Substitutions in a minibinder against ribosomal protein L11 methyltransferase

The target is the 50S ribosomal protein L11 methyltransferase from Muribaculaceae, possibly just one domain of it. Its binding site is the edge of a beta sheet, with nonpolar side chains on both faces and polar ones around the rim.

Target sequence: VSQLAGVSAADVFVANINRNIITADLPAYADTLSPGASVILSGFYEEDIPVIMKAAETLGLEYADHTVLDRWASLHLKNQI

Starting binder, 81 residues: SLLRNRPTRVRFVTDAEGVVVAIIFDRASEILAMSFDEFSDRVIRDYAAQTGRPYAEVERLLSERLRRLDWPRLIEVLRQQ

Predicted structure:
Amino acid sequence: VSQLAGVSAADVFVANINRNIITADLPAYADTLSPGASVILSGFYEEDIPVIMKAAETLGLEYADHTVLDRWASLHLKNQI
Amino acid sequence: SLLRNRPTRVRFVTDAEGVVVAIIFDRASEILAMSFDEFSDRVIRDYAAQTGRPYAEVERLLSERLRRLDWPRLIEVLRQQ
């Protein structure tokens, strides 16, 4: 995973990656976000959402909504920290 | 380093094989001002500049990921902020 040290705040984070990589790397991604930032994740199935949400909630990322197209999910989270 | 802006407005996360897995934007308002074609061009140009690769090579590397983006959903999410 690539994490940018120092003061860097992002309004938008977009990733198209599978569930396993998301769960491993999400803490590093969360460190780059400003309060209220949107995180848009895709590249996994709808049934993966509960596992991803378990990791996200510990980091202050709240579920906003998701969509599904041909089993592929797109999940929108909001940074509450 | 190179002539890229500091801090960069578009940043990239890559995996161990060098494949781009995430795109990070510092300011959502810039995205809202773009068409998808302008957004795609900006992402390709920024990655090319950051890696020293030709535009055409980067376009081939990123085009599928860019086409998989749900652009209308991204714009809708950002406008709700």

All structures here are modeled, so every effect on binding is a prediction, not a measurement.

At the start, the binder's second strand, including Val21 through Asp26, makes backbone hydrogen bonds with the target stretch from Asp11 to Asn16. The binder's fourth helix lies over target Val12, Val14 and Ile40. Each step modifies the best design so far and is compared with it.

Step 1, V13L, leaves the prediction essentially level. In the binder's first strand, Val13 rests against target Tyr29. The longer leucine also reaches target Phe13, but this brings no clear benefit, and valine stays.

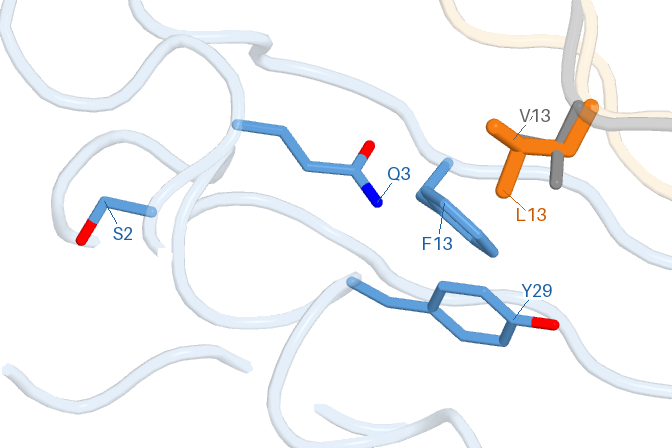
V13L is shown with the old side chain gray, the new one orange, and target Ser2, Gln3, Phe13 and Tyr29 blue. Only one of the repeated predictions is pictured each time, with dashes for its possible hydrogen bonds; only those that persist from model to model count as bonds in the text.

Step 2 combines V21A, A28S and R73V, for a predicted loss. The binder cannot be placed reliably, so only the old contacts offer clues. Alanine shortens the side chain that met target Ile17, and valine cannot replace binder Arg73's salt bridge to target Asp65. Either could matter, as could the serine.

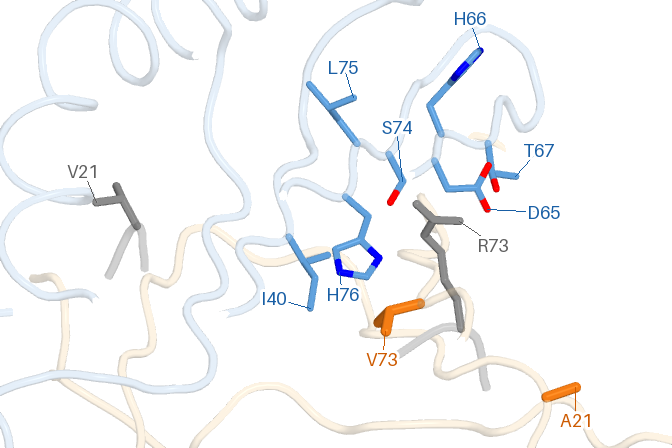
R73V and V21A are shown, with target residues including Ile40, Asp65, Thr67 and His76.

Step 3, A22P, comes out ahead in the prediction and is carried forward. Binder Ala22 lay against target Phe13 and Ala15, whereas proline only grazes Ala15. The binder shifts, losing backbone bonds to target Val14 and Asn16, while its Ile23 settles against target Phe13, Ala15 and Ile17. Proline lacks a backbone NH and often disturbs strands, so the new packing may be compensating for poorer pairing.

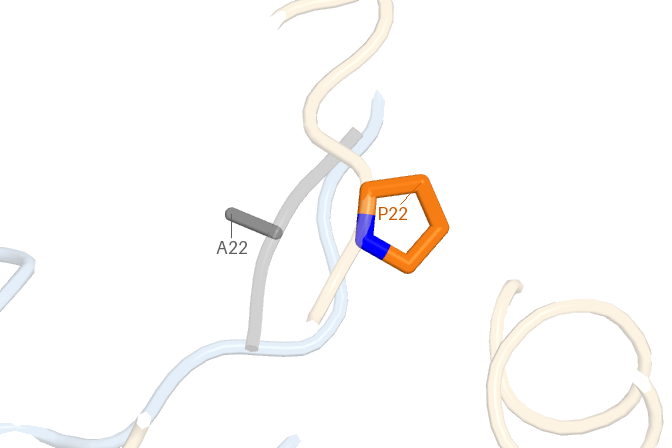
A22P is shown with the old binder laid onto the new pose.

In step 4, R65Y, L74M and L78A together make little predicted difference and are not kept. Tyrosine replaces a hydrogen bond to target Asn16 with packing, methionine covers target Val14 and Ile40 as leucine did, and alanine nearly lets go of target Val12. Binder Ile31 now meets Val12, perhaps making up for that.

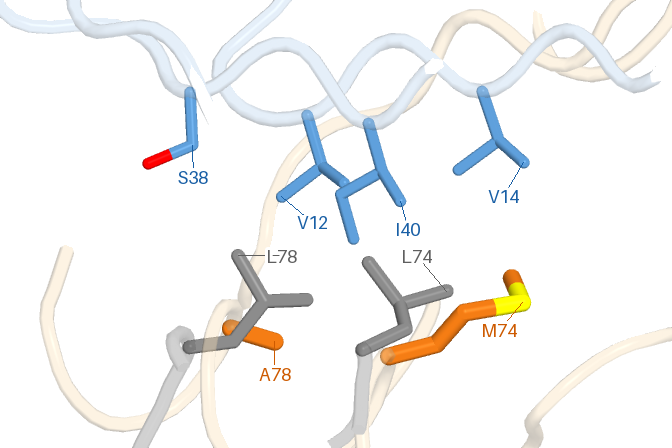
L74M and L78A appear with target Val12, Val14, Ser38 and Ile40.

Step 5, L74Y, is disfavored by the calculation. Binder Leu74, in the fourth helix, sat on target Val14 and Ile40, and the variant has no dependable placement. Tyrosine's hydroxyl may be costly to bury in this nonpolar patch.

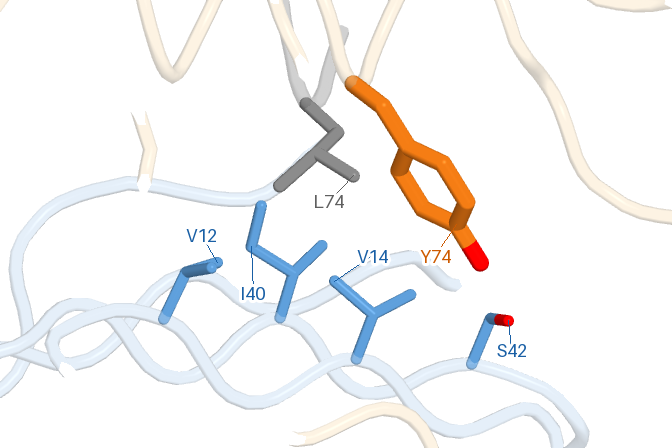
L74Y appears with target Val12, Val14, Ile40 and Ser42.

Step 6 makes R6F, R27Q and R73E, and comes out behind in the prediction, with the binding arrangement uncertain. The binder's loop residues Arg6 and Arg27 had little or no target contact, but its Arg73 bonded to target Asp65 and Thr67. Repulsion between the new glutamate and Asp65 is a plausible cause, though it is not tested alone.

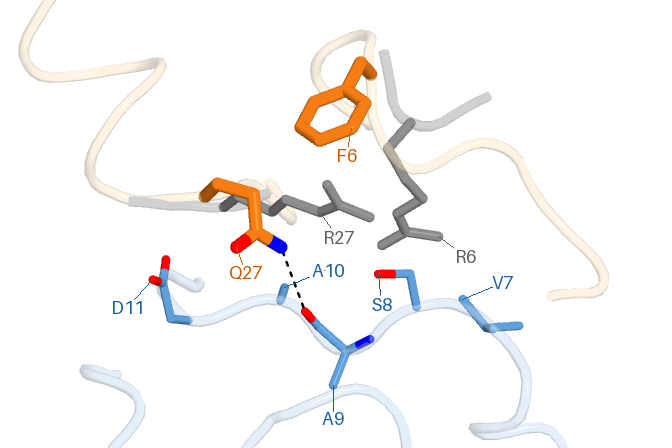
R27Q and R6F are shown with target Val7 through Asp11.

Step 7, D26I with Q81Y, gives a large predicted loss and no trustworthy model of the complex. Binder Asp26 paired through its backbone with target Asp11 and Val12, and the terminal Gln81 hydrogen-bonded to target Ser38. Bulkier, less polar residues may suit this rim poorly, but their effects cannot be separated.

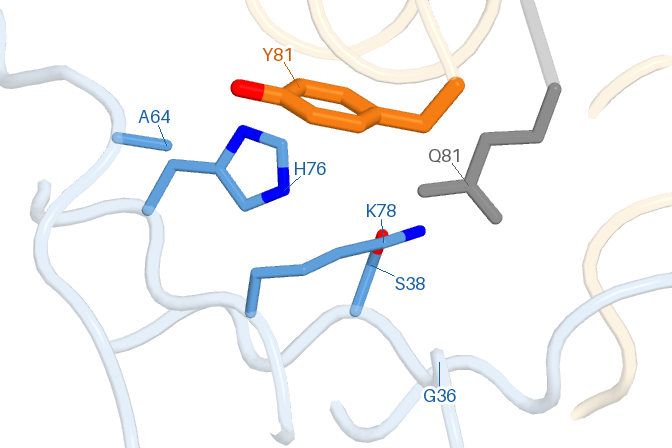
Q81Y is shown with target residues including Gly36, Ser38, His76 and Lys78.

Step 8 brings P22A, R65F and V77A, a large predicted gain that becomes the best design so far. The binder shifts again: its restored Ala22 meets target Phe13 and Ala15, and its Val21 regains backbone pairing with target Asn16. In the third helix, Phe65 trades arginine's hydrogen bond to Asn16 for nonpolar contact with target Val14. Binder Ala77 keeps target His76 but releases Ile40. Since P22A merely undoes an earlier gain, the other two substitutions probably contribute, singly or together.

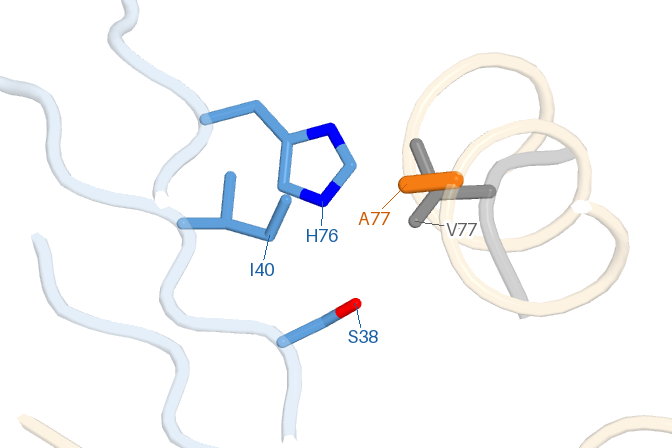
V77A appears with target Ser38, Ile40 and His76.

Step 9, A28R with Q80W, is about neutral in the calculation and is set aside. In the binder's first helix, Arg28 adds a salt bridge to target Asp11 and hydrogen bonds to the backbone of Asp11 and Gly36. It also approaches positively charged target Lys78, which may cancel the benefit. Binder position 80 stays peripheral.

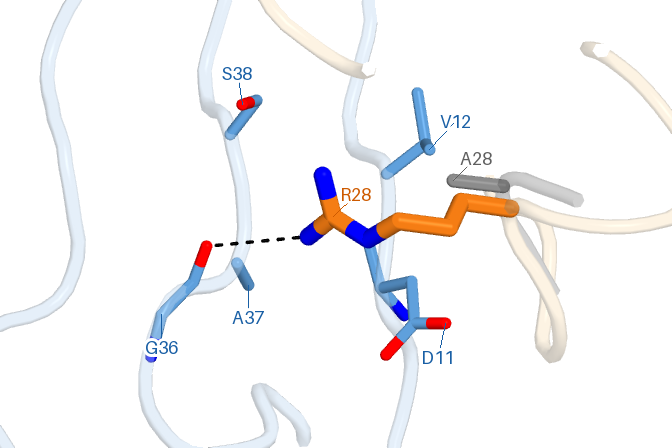
A28R is shown with target Asp11, Val12 and Gly36 through Ser38.

Step 10, F12I, yields a predicted loss. Binder Phe12, in the first strand, only brushed target Gln3, and isoleucine makes no lasting contact. Binder Arg9 and Arg11 lose their hydrogen bonds to target Ser8, suggesting that the ring helps position this strand.

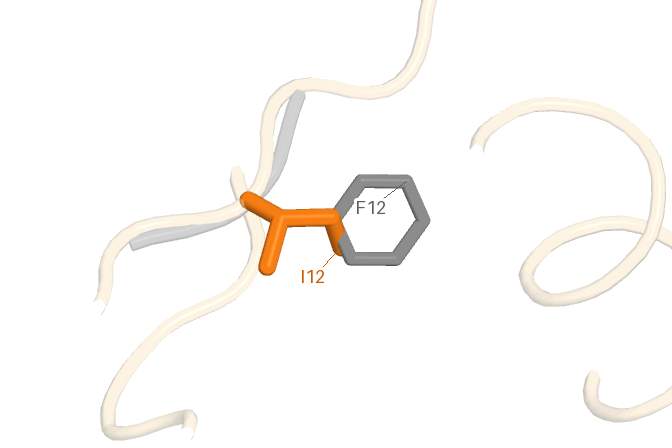
The binder substitution F12I is shown close up.

Step 11 tries F12P, which falls far behind in the prediction. The same bonds to target Ser8 disappear, as does backbone pairing between binder Asp26 and target Asp11, although some contacts form elsewhere. Proline may distort the first strand and disturb the second with it.

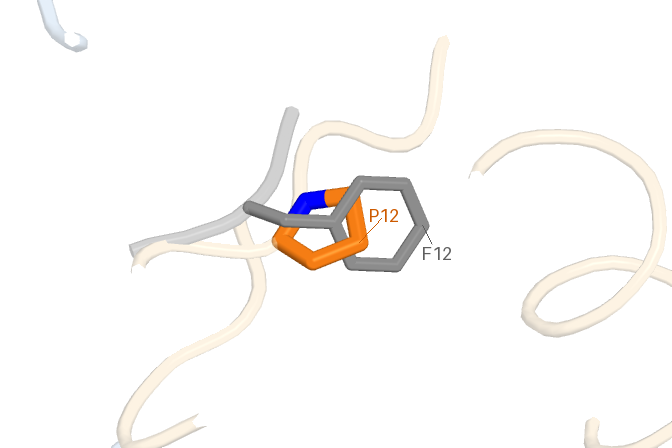
The binder substitution F12P is shown close up.

Step 12, L74F, is a predicted tie, so leucine remains. Leucine touched target Val14, while the ring also spans Val12 and Ile40, though hydrogen bonds to target Gln3 and Ser8 are lost elsewhere. Room for a ring points to the hydroxyl as tyrosine's problem in step 5, although the surrounding design differed then.

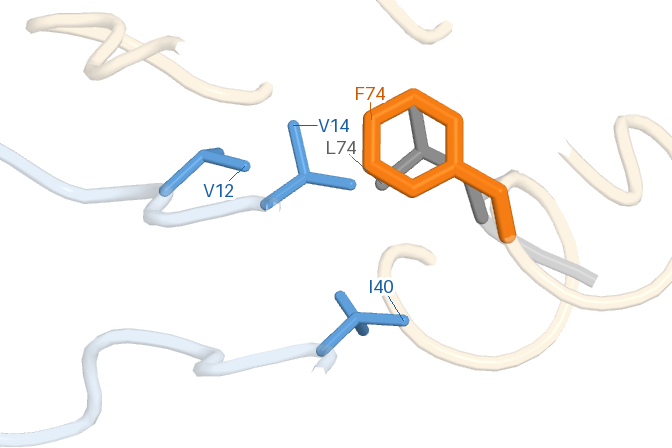
L74F appears with target Val12, Val14 and Ile40.

Step 13 is R11M, and the calculation disfavors it. Binder Arg11 hydrogen-bonded to the backbone of target Ser8. Methionine instead nestles against target Leu4, Val7 and Phe13, and the binder moves so that its first strand pairs with target Val12 and Val14. Binder Val21 loses target Asn16 and Ile17. The added nonpolar side chain seems to encourage a competing, less favorable alignment.

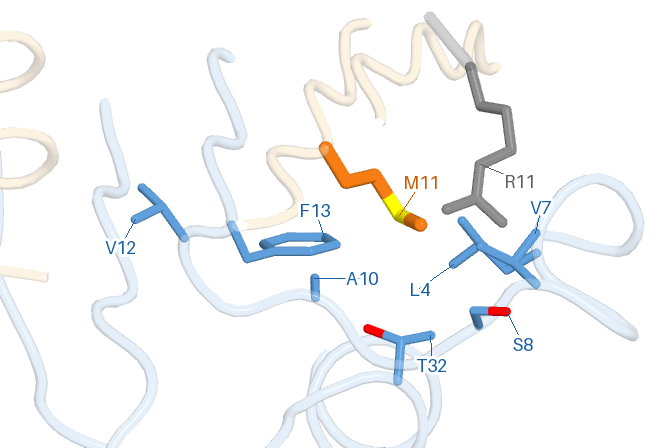
R11M is shown with the old binder laid onto the new pose, among target residues including Leu4, Val7, Ser8 and Phe13.

Step 14 pairs I23L with F25L, a large predicted gain, and both are kept. These second-strand positions retain their backbone bonds and add side-chain packing, binder Leu23 on target Val14 and binder Leu25 on target Val12. Nearby, binder Ile24 reaches target Thr32, and binder Arg27 gains a backbone bond to target Asp11 as Asp26 loses one. Leucine may fit these valines better than beta-branched isoleucine or a rigid ring, but the credit belongs to the pair.

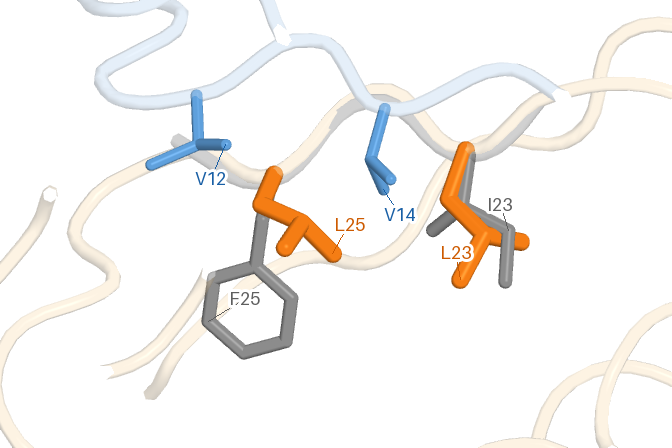
F25L and I23L appear with target Val12 and Val14.

With F12L, T14R and I24V, step 15 comes out behind in the prediction. Binder Ile24 covered target Leu4, Phe13 and Thr32, whereas the shorter valine reaches only Phe13, and binder Leu25 stops packing against target Val12. Neither new first-strand residue holds a target contact. Reduced packing is a likely cause, though replacing binder Phe12 was also costly earlier.

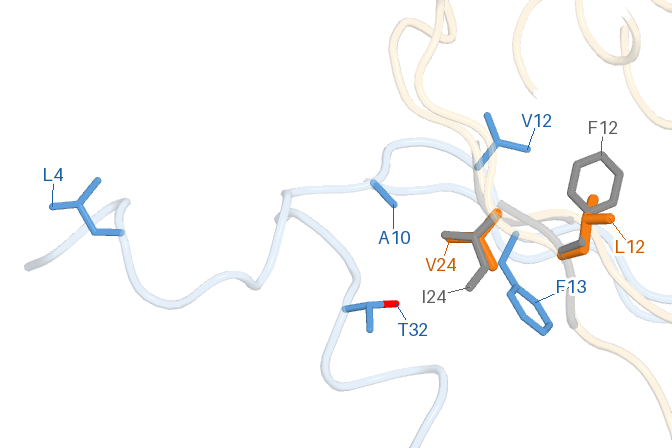
I24V and F12L are shown with target residues including Leu4, Val12, Phe13 and Thr32.

Step 16, L23Y, is strongly disfavored by the calculation. Tyrosine preserves both the backbone bond and the packing with target Val14, but binder Ile24, Asp26 and Arg68 lose their packing against target Thr32, Ala9 and Asn16, respectively. The larger side chain may pry the surrounding interface apart.

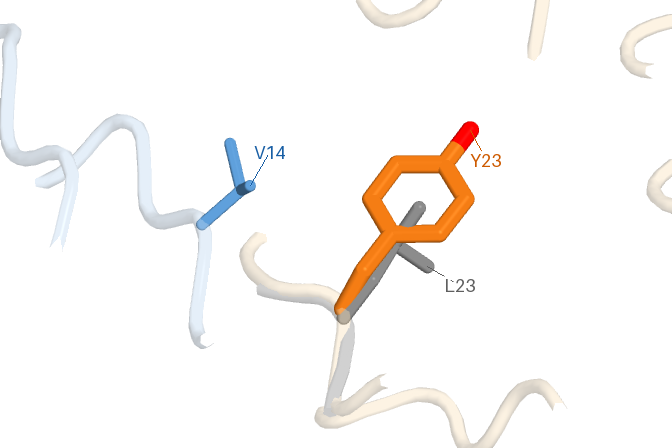
L23Y appears beside target Val14.

Step 17, V21I with L74I, produces a predicted loss. Binder Ile21 keeps valine's contacts with target Asn16 and Ile17, while binder Ile74 retains target Ile40 and exchanges Val12 for Val14. These modest differences do not explain the result.

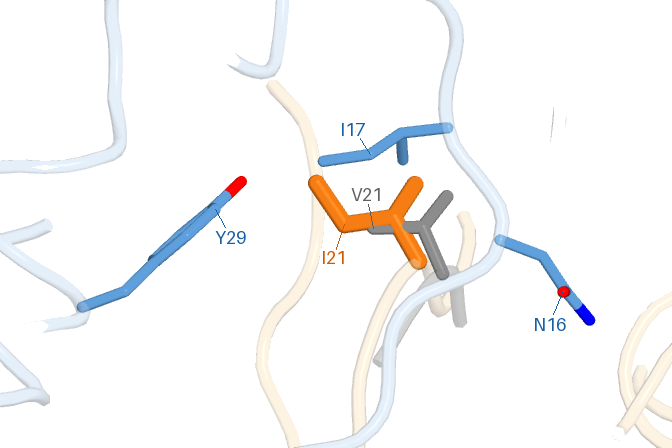
V21I is shown with target Asn16, Ile17 and Tyr29.

The best design overall is the one from step 14. It carries I23L, F25L, R65F and V77A, comes out far ahead of the start in the prediction, and has a confidently modeled interface.

Final sequence: SLLRNRPTRVRFVTDAEGVVVALILDRASEILAMSFDEFSDRVIRDYAAQTGRPYAEVERLLSEFLRRLDWPRLIEALRQQ

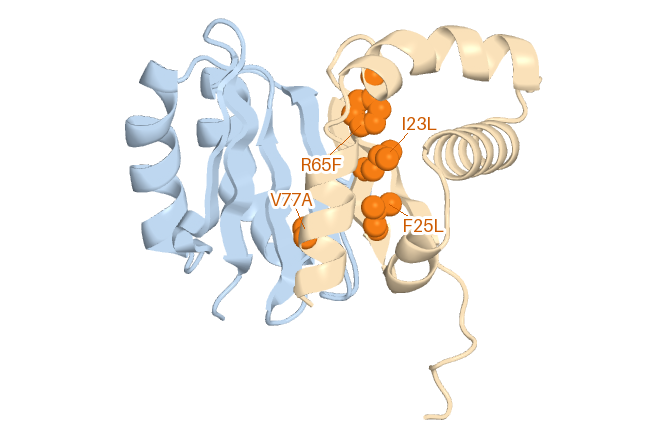
The whole final complex shows the target in pale blue and the binder in pale orange, with side chains that differ from the start as orange spheres.

Against this target, the predictions favor a binder strand that pairs with the edge from Asp11 to Asn16 and covers it with small to medium nonpolar side chains. Binder Val21, Leu23 and Leu25 supply backbone bonds while packing against target Ile17, Val14 and Val12. Between them, binder Ala22 and Ile24 cover target Phe13 and its neighbors. From the fourth helix, Leu74 and Leu78 add nonpolar contact, and positively charged Arg73 pairs with target Asp65. Polar Asp26 and Gln81 on the binder hydrogen-bond at the rim. Binder Phe65 and Ala77 are supported only as part of a combination, and neither is a main contact in the final model.

The predictions favor keeping binder Arg11 and Phe12, apparently for their influence on alignment, and avoiding tyrosine at binder positions 23 and 74. With less certainty, because the substitutions came in groups, they also argue against shortening Ile24, removing the positive charge at 73, or making 26 and 81 more hydrophobic. Extra contacts alone often bring no predicted gain, and close fit along the paired strand appears to matter more.